User: The target is a helix-turn-helix protein from Xanthobacteraceae: MQFPPVSVRQIAAACALLGLTRSELSARAGVEDAILAGLDRAPPDDILIETLRQTLEAAGVDFIDGGAPGVRLRPPPEGLRADQLNASNDG

The starting antibody Fv is: VH: QVQLVQSGAEVKKPGSSVKVSCKASGGTFRNLDISWVRQAPGQGLEWMGGIFPISGVTNYAQKFQGRVTITADESTSTAYMELSSLRSEDTAVYYCAREYFLGPSGSILDVWGQGTMVTVSS VL: QSVLTQPPSVSGAPGQRVTISCTGGNSNIGADSAIHWYQQLPGAAPKLLIYGNDKRRSGVPDRFSGSQSGTSASLAITGLQADDEADYYCQSYDSSRYLFFFGGGTQLTVL

The two are predicted to dock like this:
Amino acid sequence: MQFPPVSVRQIAAACALLGLTRSELSARAGVEDAILAGLDRAPPDDILIETLRQTLEAAGVDFIDGGAPGVRLRPPPEGLRADQLNASNDG
Amino acid sequence: QVQLVQSGAEVKKPGSSVKVSCKASGGTFRNLDISWVRQAPGQGLEWMGGIFPISGVTNYAQKFQGRVTITADESTSTAYMELSSLRSEDTAVYYCAREYFLGPSGSILDVWGQGTMVTVSS
Amino acid sequence: QSVLTQPPSVSGAPGQRVTISCTGGNSNIGADSAIHWYQQLPGAAPKLLIYGNDKRRSGVPDRFSGSQSGTSASLAITGLQADDEADYYCQSYDSSRYLFFFGGGTQLTVL
Repeated sequence: MQFPPVSVRQIAAACALLGLTRSELSARAGVEDAILAGLDRAPPDDILIETLRQTLEAAGVDFIDGGAPGVRLRPPPEGLRADQLNASNDG
Repeated sequence: QVQLVQSGAEVKKPGSSVKVSCKASGGTFRNLDISWVRQAPGQGLEWMGGIFPISGVTNYAQKFQGRVTITADESTSTAYMELSSLRSEDTAVYYCAREYFLGPSGSILDVWGQGTMVTVSS
Repeated sequence: QSVLTQPPSVSGAPGQRVTISCTGGNSNIGADSAIHWYQQLPGAAPKLLIYGNDKRRSGVPDRFSGSQSGTSASLAITGLQADDEADYYCQSYDSSRYLFFFGGGTQLTVL
């Protein structure tokens, strides 16, 4: 595999963009908090990474792969504004 | 446009169970977090519980713990709420609603089903 | 246990301004959580009106506004119209327990 499907850093960025704490990710994904706390300390298995990816995509991000990996918020549902997620970034 | 369509009205006897369906359209079902809210006649809104379909994880209000079961079936894009050991005070309109997470502001219920009247009488 | 308190009823004449209060009970809910507002017209499902304390959903007239200070929030309606006659609910979310809490509701009557 030239690039992994999703990295631990992309997962952290997705949580930051969503405003999702680790304990909220644990609850949504059905993954023990201790496992999430240990993501940096051991190579995560592919099944865990895929579980977290699917959970975060369901919560409102798209993961960007390829030569410039990243993550972005999807537009909010019709009638809502995204400024709840970007209120501190007026510059 | 997410839409939620619920099953029809039900009349039940005390001690029985009811299972209300909530069919979703207009989105990717596994991404639609679903809550259930009831409203007894002349009363306020009462949150019962919800489900994250992507993982199958559920949360229930303490009052309903042990009597309510919320499930989701991705193949039919349908969520279900089953309430057991029915009593007359369970007579209410039962709504499903799509939960949306706003981040630090918490979650809202931004799309609602039409409601399902459940009447419990002997 | 968090409790959101609303007055049971408020009233106003057409064209007037009314406010509906929503007061949180403790710091777990009121101090760090946004308040959201729903309108329920007679015989209808509730619908989201205001979210994140003060954001109007698209299509909601600007005569509806929300505000928050401390553990208290307010929904204000100016230019009151007969069609505003409805029940109004505030709602908060406890992210540590993943629970929704609704206020008891306020019946608005337009005289």

Where do they meet?

Reply: All structures and binding effects here are inferred by computation, not observed. Numbering is sequential along each chain; antibody residues carry VH or VL, and the rest are the target's.

The site has two parts. On the mostly helical part, Arg28 forms a salt bridge with VH Asp33 and lies against VH Phe52 and VH Phe101. The loop from Pro77 to Arg81 meets CDR-H3 and the CDR-L2 region.

User: What does VH F52W + VH L109M do?

Reply: VH Phe52 rests on Arg28, while VH Leu109 has no steady target contact. Predicted affinity is higher, and this becomes the parent sequence. VH Trp52 covers Ala27 as well as Arg28, and VH Met109 stays off the target. The broader ring may help, but neither substitution is tested alone.

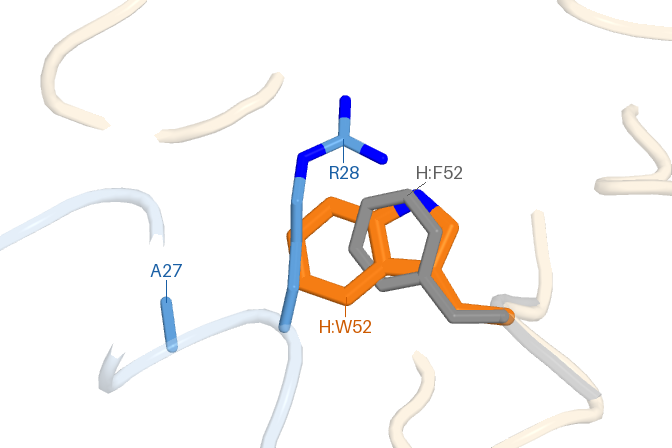
VH F52W beside Ala27 and Arg28, with the old side chain gray, the new orange and target residues blue. These views use one predicted model apiece and draw its polar contacts as dashes; the discussion ignores those that don't recur across predictions.

User: And VH R98K + VH F101K?

Reply: VH Arg98 touches Pro77; VH Phe101 spans Gly19, Leu20, Glu24 and Arg28. The pair is computed to be strongly unfavorable. VH Lys98 only grazes Pro77, and VH Lys101 keeps Leu20 and forms a salt bridge with Glu24, which apparently cannot repay the lost packing.

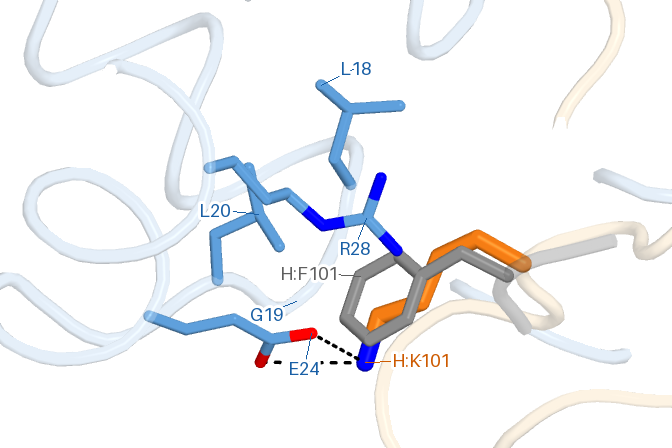
VH F101K near Leu20, Glu24 and Arg28.

User: What about VH W52S?

Reply: VH Trp52 covers Ala27 and Arg28. The variant is far less likely to bind, by the model. No reliable complex emerges, suggesting that serine is too small to replace the ring's packing.

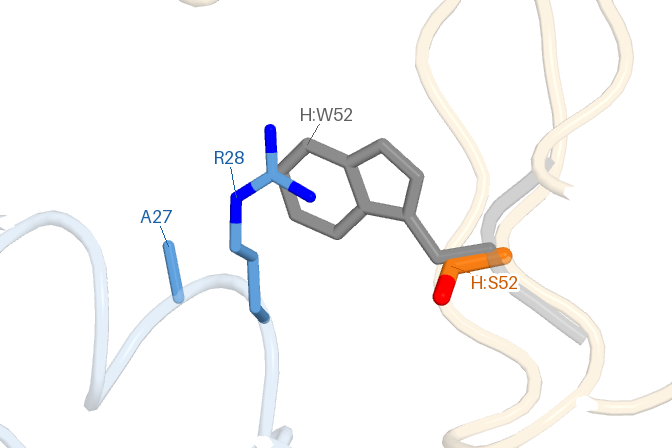
VH W52S laid onto the parent's pose, by Ala27 and Arg28.

User: How does VH S105E fare?

Reply: VH Ser105, in CDR-H3, makes no lasting target contact. The substitution is computed to be favorable and joins the parent sequence. The glutamate finds no steady partner either, so contacts do not explain the gain.

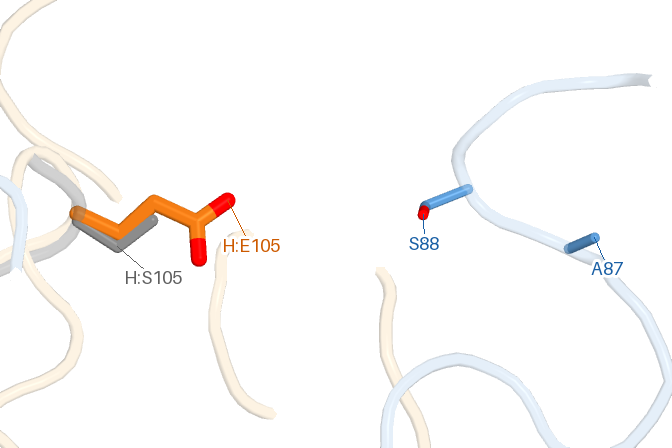
VH S105E with Ala87 and Ser88.

User: And VH S55Q?

Reply: VH Ser55 hydrogen-bonds to the Arg28 backbone and touches Ala29. Predicted affinity is much lower. The antibody cannot be placed with confidence; perhaps glutamine is too long for this close approach.

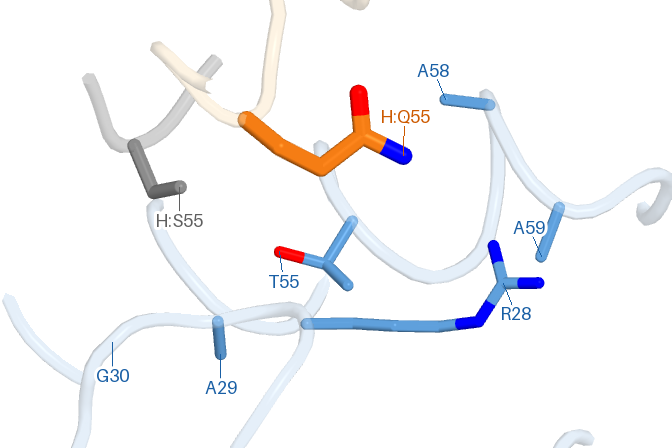
VH S55Q near Arg28, Ala29 and Gly30.

User: What happens with VH W52F + VH P53I + VL L99A?

Reply: Of these, only VH Trp52 steadily touches the target, at Ala27 and Arg28. This variant is more likely to bind, by the model, and all three substitutions enter the parent sequence. The restored VH Phe52 rests on Arg28, and the other two remain out of contact. VL Ser95 gains a hydrogen bond to Glu24, while VL Tyr98 leaves Glu24 and VH Ile54 leaves Thr55. The loops may settle differently, but no single substitution can be credited.

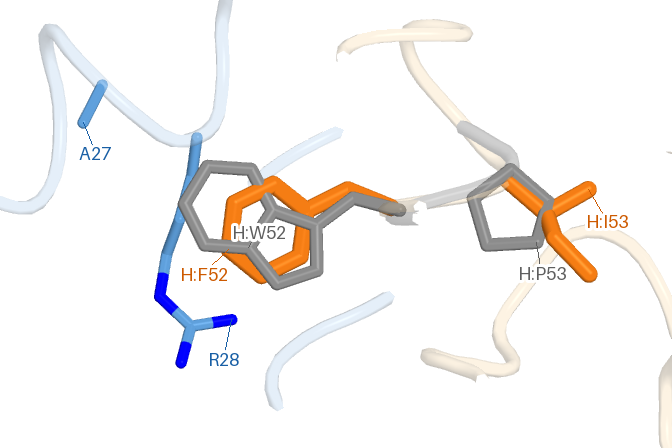
VH W52F + VH P53I by Ala27 and Arg28.

User: What about VH L102E?

Reply: VH Leu102 has no steady target partner. Predicted affinity is lower. The glutamate lies near Asp83, where like charges probably repel, and VL Tyr93 replaces VL Ser95 in bonding to Glu24.

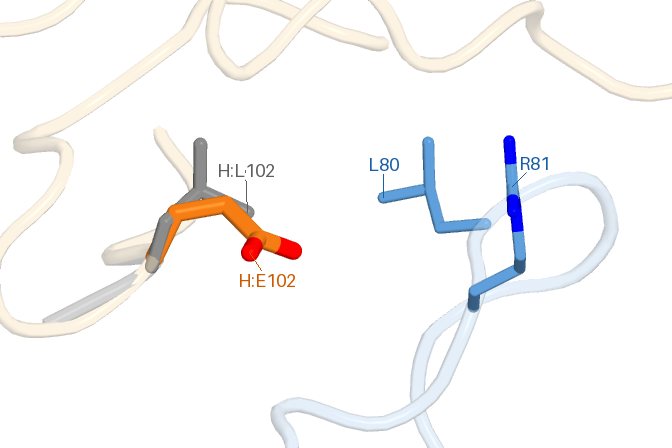
VH L102E with Leu80 and Arg81.

User: And VH F52V?

Reply: VH Phe52 lies against Arg28. Valine is computed to be unfavorable. It hardly reaches Arg28, which also loses VH Phe101. A flat ring likely supports the arginine better than a short, branched side chain.

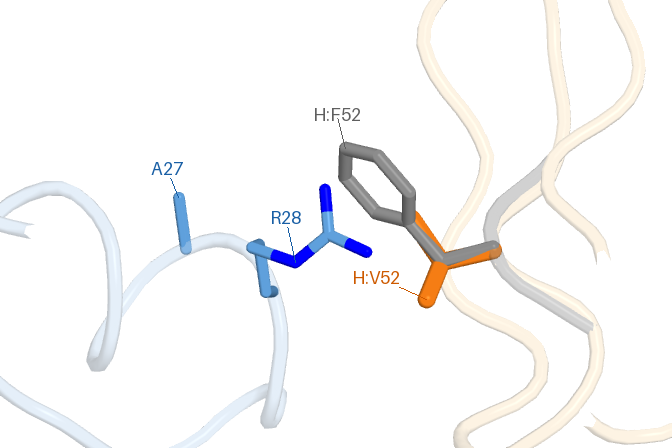
VH F52V beside Ala27 and Arg28.

User: How does the trial of VH Y100I + VL R57N + VL S58Q go?

Reply: VH Tyr100 touches Pro77 and Leu80; VL Arg57 and VL Ser58 hydrogen-bond to the backbones of Glu78 and Gly79, respectively. Predicted affinity is far lower. VH Ile100 keeps only Pro77, and both bonds disappear, as does that between VL Tyr51 and Arg81. The hold on the target's loop seems to loosen.

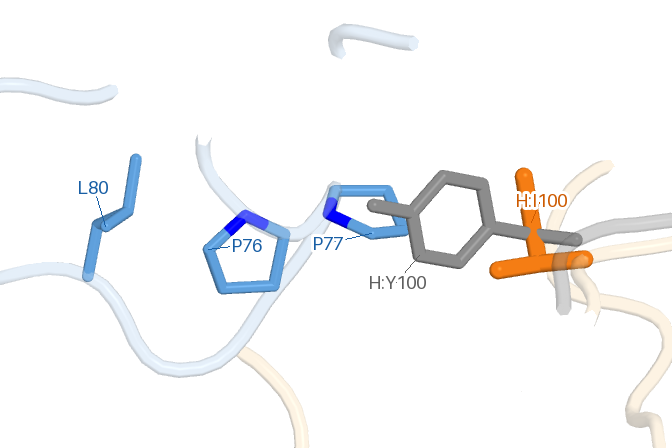
VH Y100I with Pro76, Pro77 and Leu80.

User: And VH G103N + VH D110E + VL R57E?

Reply: VH Gly103 brushes Leu18 and Gly19, VH Asp110 brushes Pro77 and Leu80, and VL Arg57 bonds to Glu78. The set is computed to be very unfavorable. VH Asn103 bonds to the Leu17 backbone and VH Glu110 meets Pro77, but the Glu78 bond goes. VH Arg98 and VH Phe101 also lose packing, and the losses plausibly outweigh the gains.

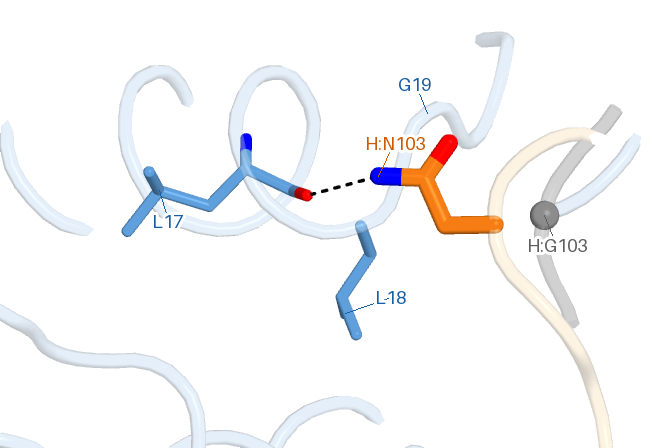
VH G103N beside Leu17, Leu18 and Gly19.

User: What of VH F52S + VH P104L + VL R57P?

Reply: VH Phe52 meets Arg28, VH Pro104 grazes Gly19, and VL Arg57 holds Glu78 and Gly79. By the model, this variant is much less likely to bind. It has no dependable pose, echoing the earlier trial with VH Ser52, though the proline changes may also disturb the loops.

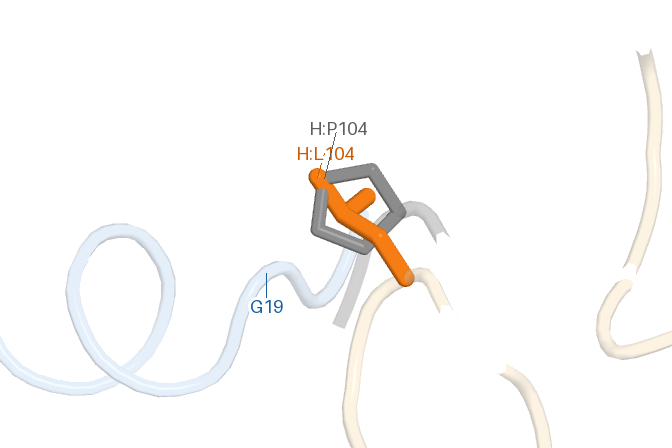
VH P104L near Gly19.

User: And VH S55K?

Reply: VH Ser55 meets Ala29 and the Arg28 backbone. With lysine, predicted affinity is lower. It keeps Ala29, reaches Thr51 and bonds to Gln54, but loses the backbone hydrogen bond, which seems to suit a short side chain.

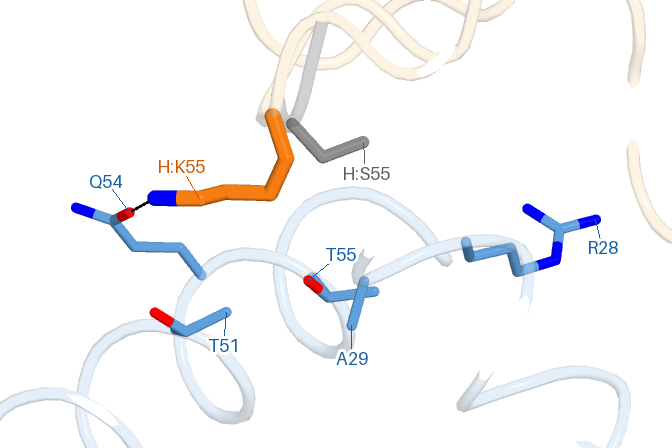
VH S55K among Arg28, Ala29, Thr51 and Gln54.

User: What about VH F52I + VH Y100R + VL A31D?

Reply: VH Phe52 touches Arg28, VH Tyr100 touches Pro77 and Leu80, and VL Ala31 has no steady contact. The combination is computed to be unfavorable. In a different pose, VH Ile52 meets Ala59 and the other two hold nothing, possibly because both parts of the site lose an aromatic anchor.

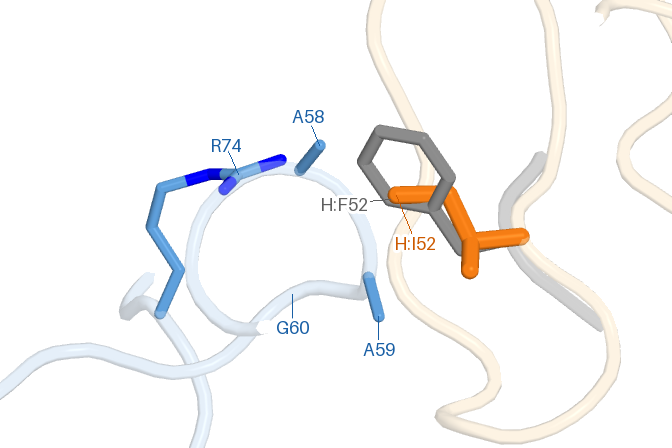
VH F52I near Ala58 and Ala59, with the parent laid onto the new pose.

User: And VH V57T + VH Y100N + VL K55E?

Reply: VH Val57 skims Ala27 through Gly30, VH Tyr100 spans Pro77 and Leu80, and VL Lys55 grazes Arg81. Predicted affinity is much lower. The pose shifts: VH Thr57 bonds to the Gly30 backbone, VH Asn100 keeps only Pro77, and VL Glu55 has no partner. Thinner packing against the loop may contribute.

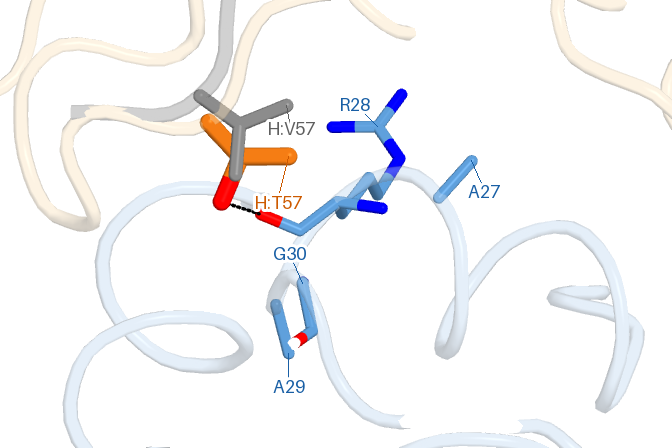
VH V57T alongside Ala27 through Gly30.

User: How about VH Y100H + VH S107N + VL S58N?

Reply: VH Tyr100 covers Pro77 and Leu80, VH Ser107 brushes Arg28, and VL Ser58 bonds to Gly79, backbone to backbone. The variant is less likely to bind, by the model. All these contacts persist, leaving the drop unexplained.

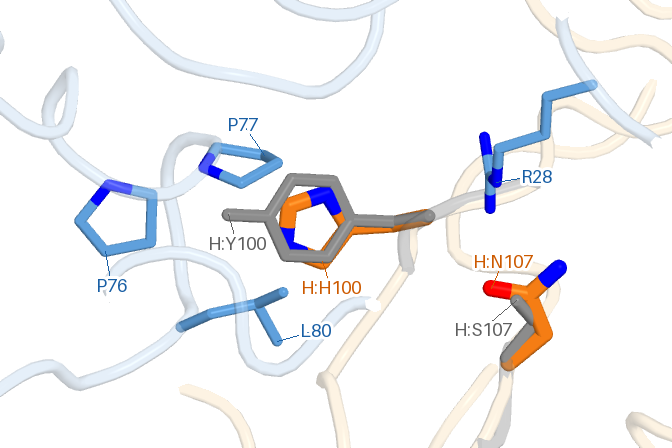
VH Y100H + VH S107N with Arg28, Pro77 and Leu80.

User: And VH G103Q + VL Y51V + VL R56F?

Reply: VH Gly103 skims Leu18 and Gly19, VL Tyr51 touches Leu80 and bonds to the Arg81 backbone, and VL Arg56 sits near the like-charged Arg81. The trial is computed to be strongly unfavorable. In a shifted pose, VH Gln103 bonds to Leu18 and VL Phe56 lies against the target's loop. VL Val51 lacks the hydroxyl for the Arg81 bond, and CDR-H3 loses contacts with Gly19, Pro77 and Leu80, which together may cost more.

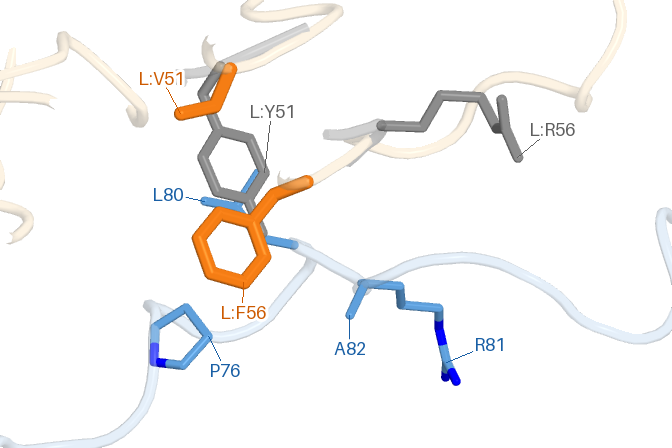
VL R56F + VL Y51V near Leu80 and Arg81, with the parent laid onto the new pose.

User: What does VH V57R + VL R56Y + VL S58Y do?

Reply: VH Val57 skims Ala27 through Gly30, VL Arg56 neighbors Arg81, and VL Ser58 bonds to Gly79. Predicted affinity is far lower. The pose moves: VH Arg57 grazes Ala27, VL Tyr56 reaches Leu85 and Asn86, and VL Tyr58 keeps its bond, while VL Arg57 loses its packing against Gly79. The added bulk may displace the antibody.

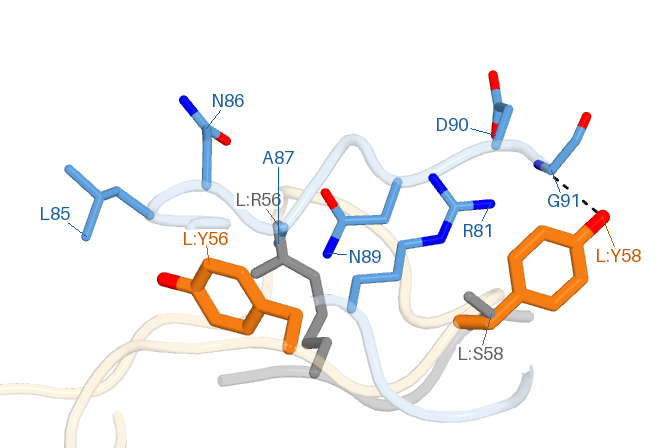
VL S58Y + VL R56Y with Arg81, Leu85 and Asn86.

User: Which design is best overall, and what does this target want?

Reply: The best carries VH P53I + VH S105E + VH L109M + VL L99A. Its predicted affinity is much higher than the start's, with a confidently modelled interface, although none of these substitutions steadily touches the target.

Its sequence is: VH: QVQLVQSGAEVKKPGSSVKVSCKASGGTFRNLDISWVRQAPGQGLEWMGGIFIISGVTNYAQKFQGRVTITADESTSTAYMELSSLRSEDTAVYYCAREYFLGPEGSIMDVWGQGTMVTVSS VL: QSVLTQPPSVSGAPGQRVTISCTGGNSNIGADSAIHWYQQLPGAAPKLLIYGNDKRRSGVPDRFSGSQSGTSASLAITGLQADDEADYYCQSYDSSRYAFFFGGGTQLTVL

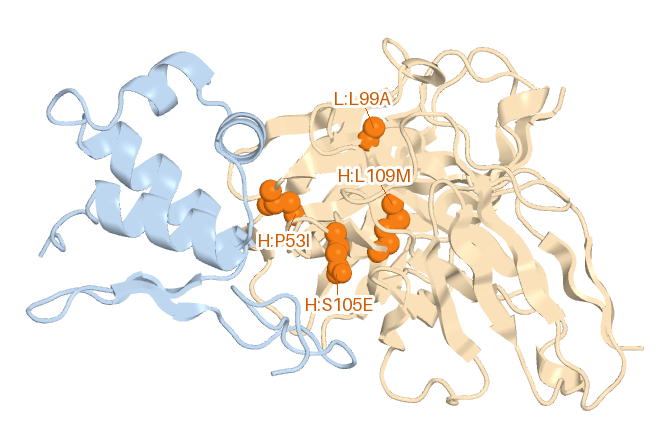
The final complex, with the target pale blue, the antibody pale orange and substituted side chains as orange spheres.

Around Arg28, the predictions favor an aromatic ring at VH 52, a small hydrogen-bonding serine at VH 55 and probably the broad nonpolar face of VH Phe101. The acidic VH Asp33 supplies a salt bridge, though it is never varied.

Along the target's loop, they favor keeping VH Arg98 against Pro77, the VH Tyr100 ring across Pro77 and Leu80, and VL Tyr51, VL Arg57 and VL Ser58 hydrogen-bonded to the backbone. That evidence comes from combined substitutions, so each position's share is uncertain.

They disfavor small or branched residues at VH 52, long ones at VH 55, an acid at VH 102 near Asp83, and trading established contacts for new ones at the rim. The predicted gains come with the central contacts preserved and nearby loop residues varied.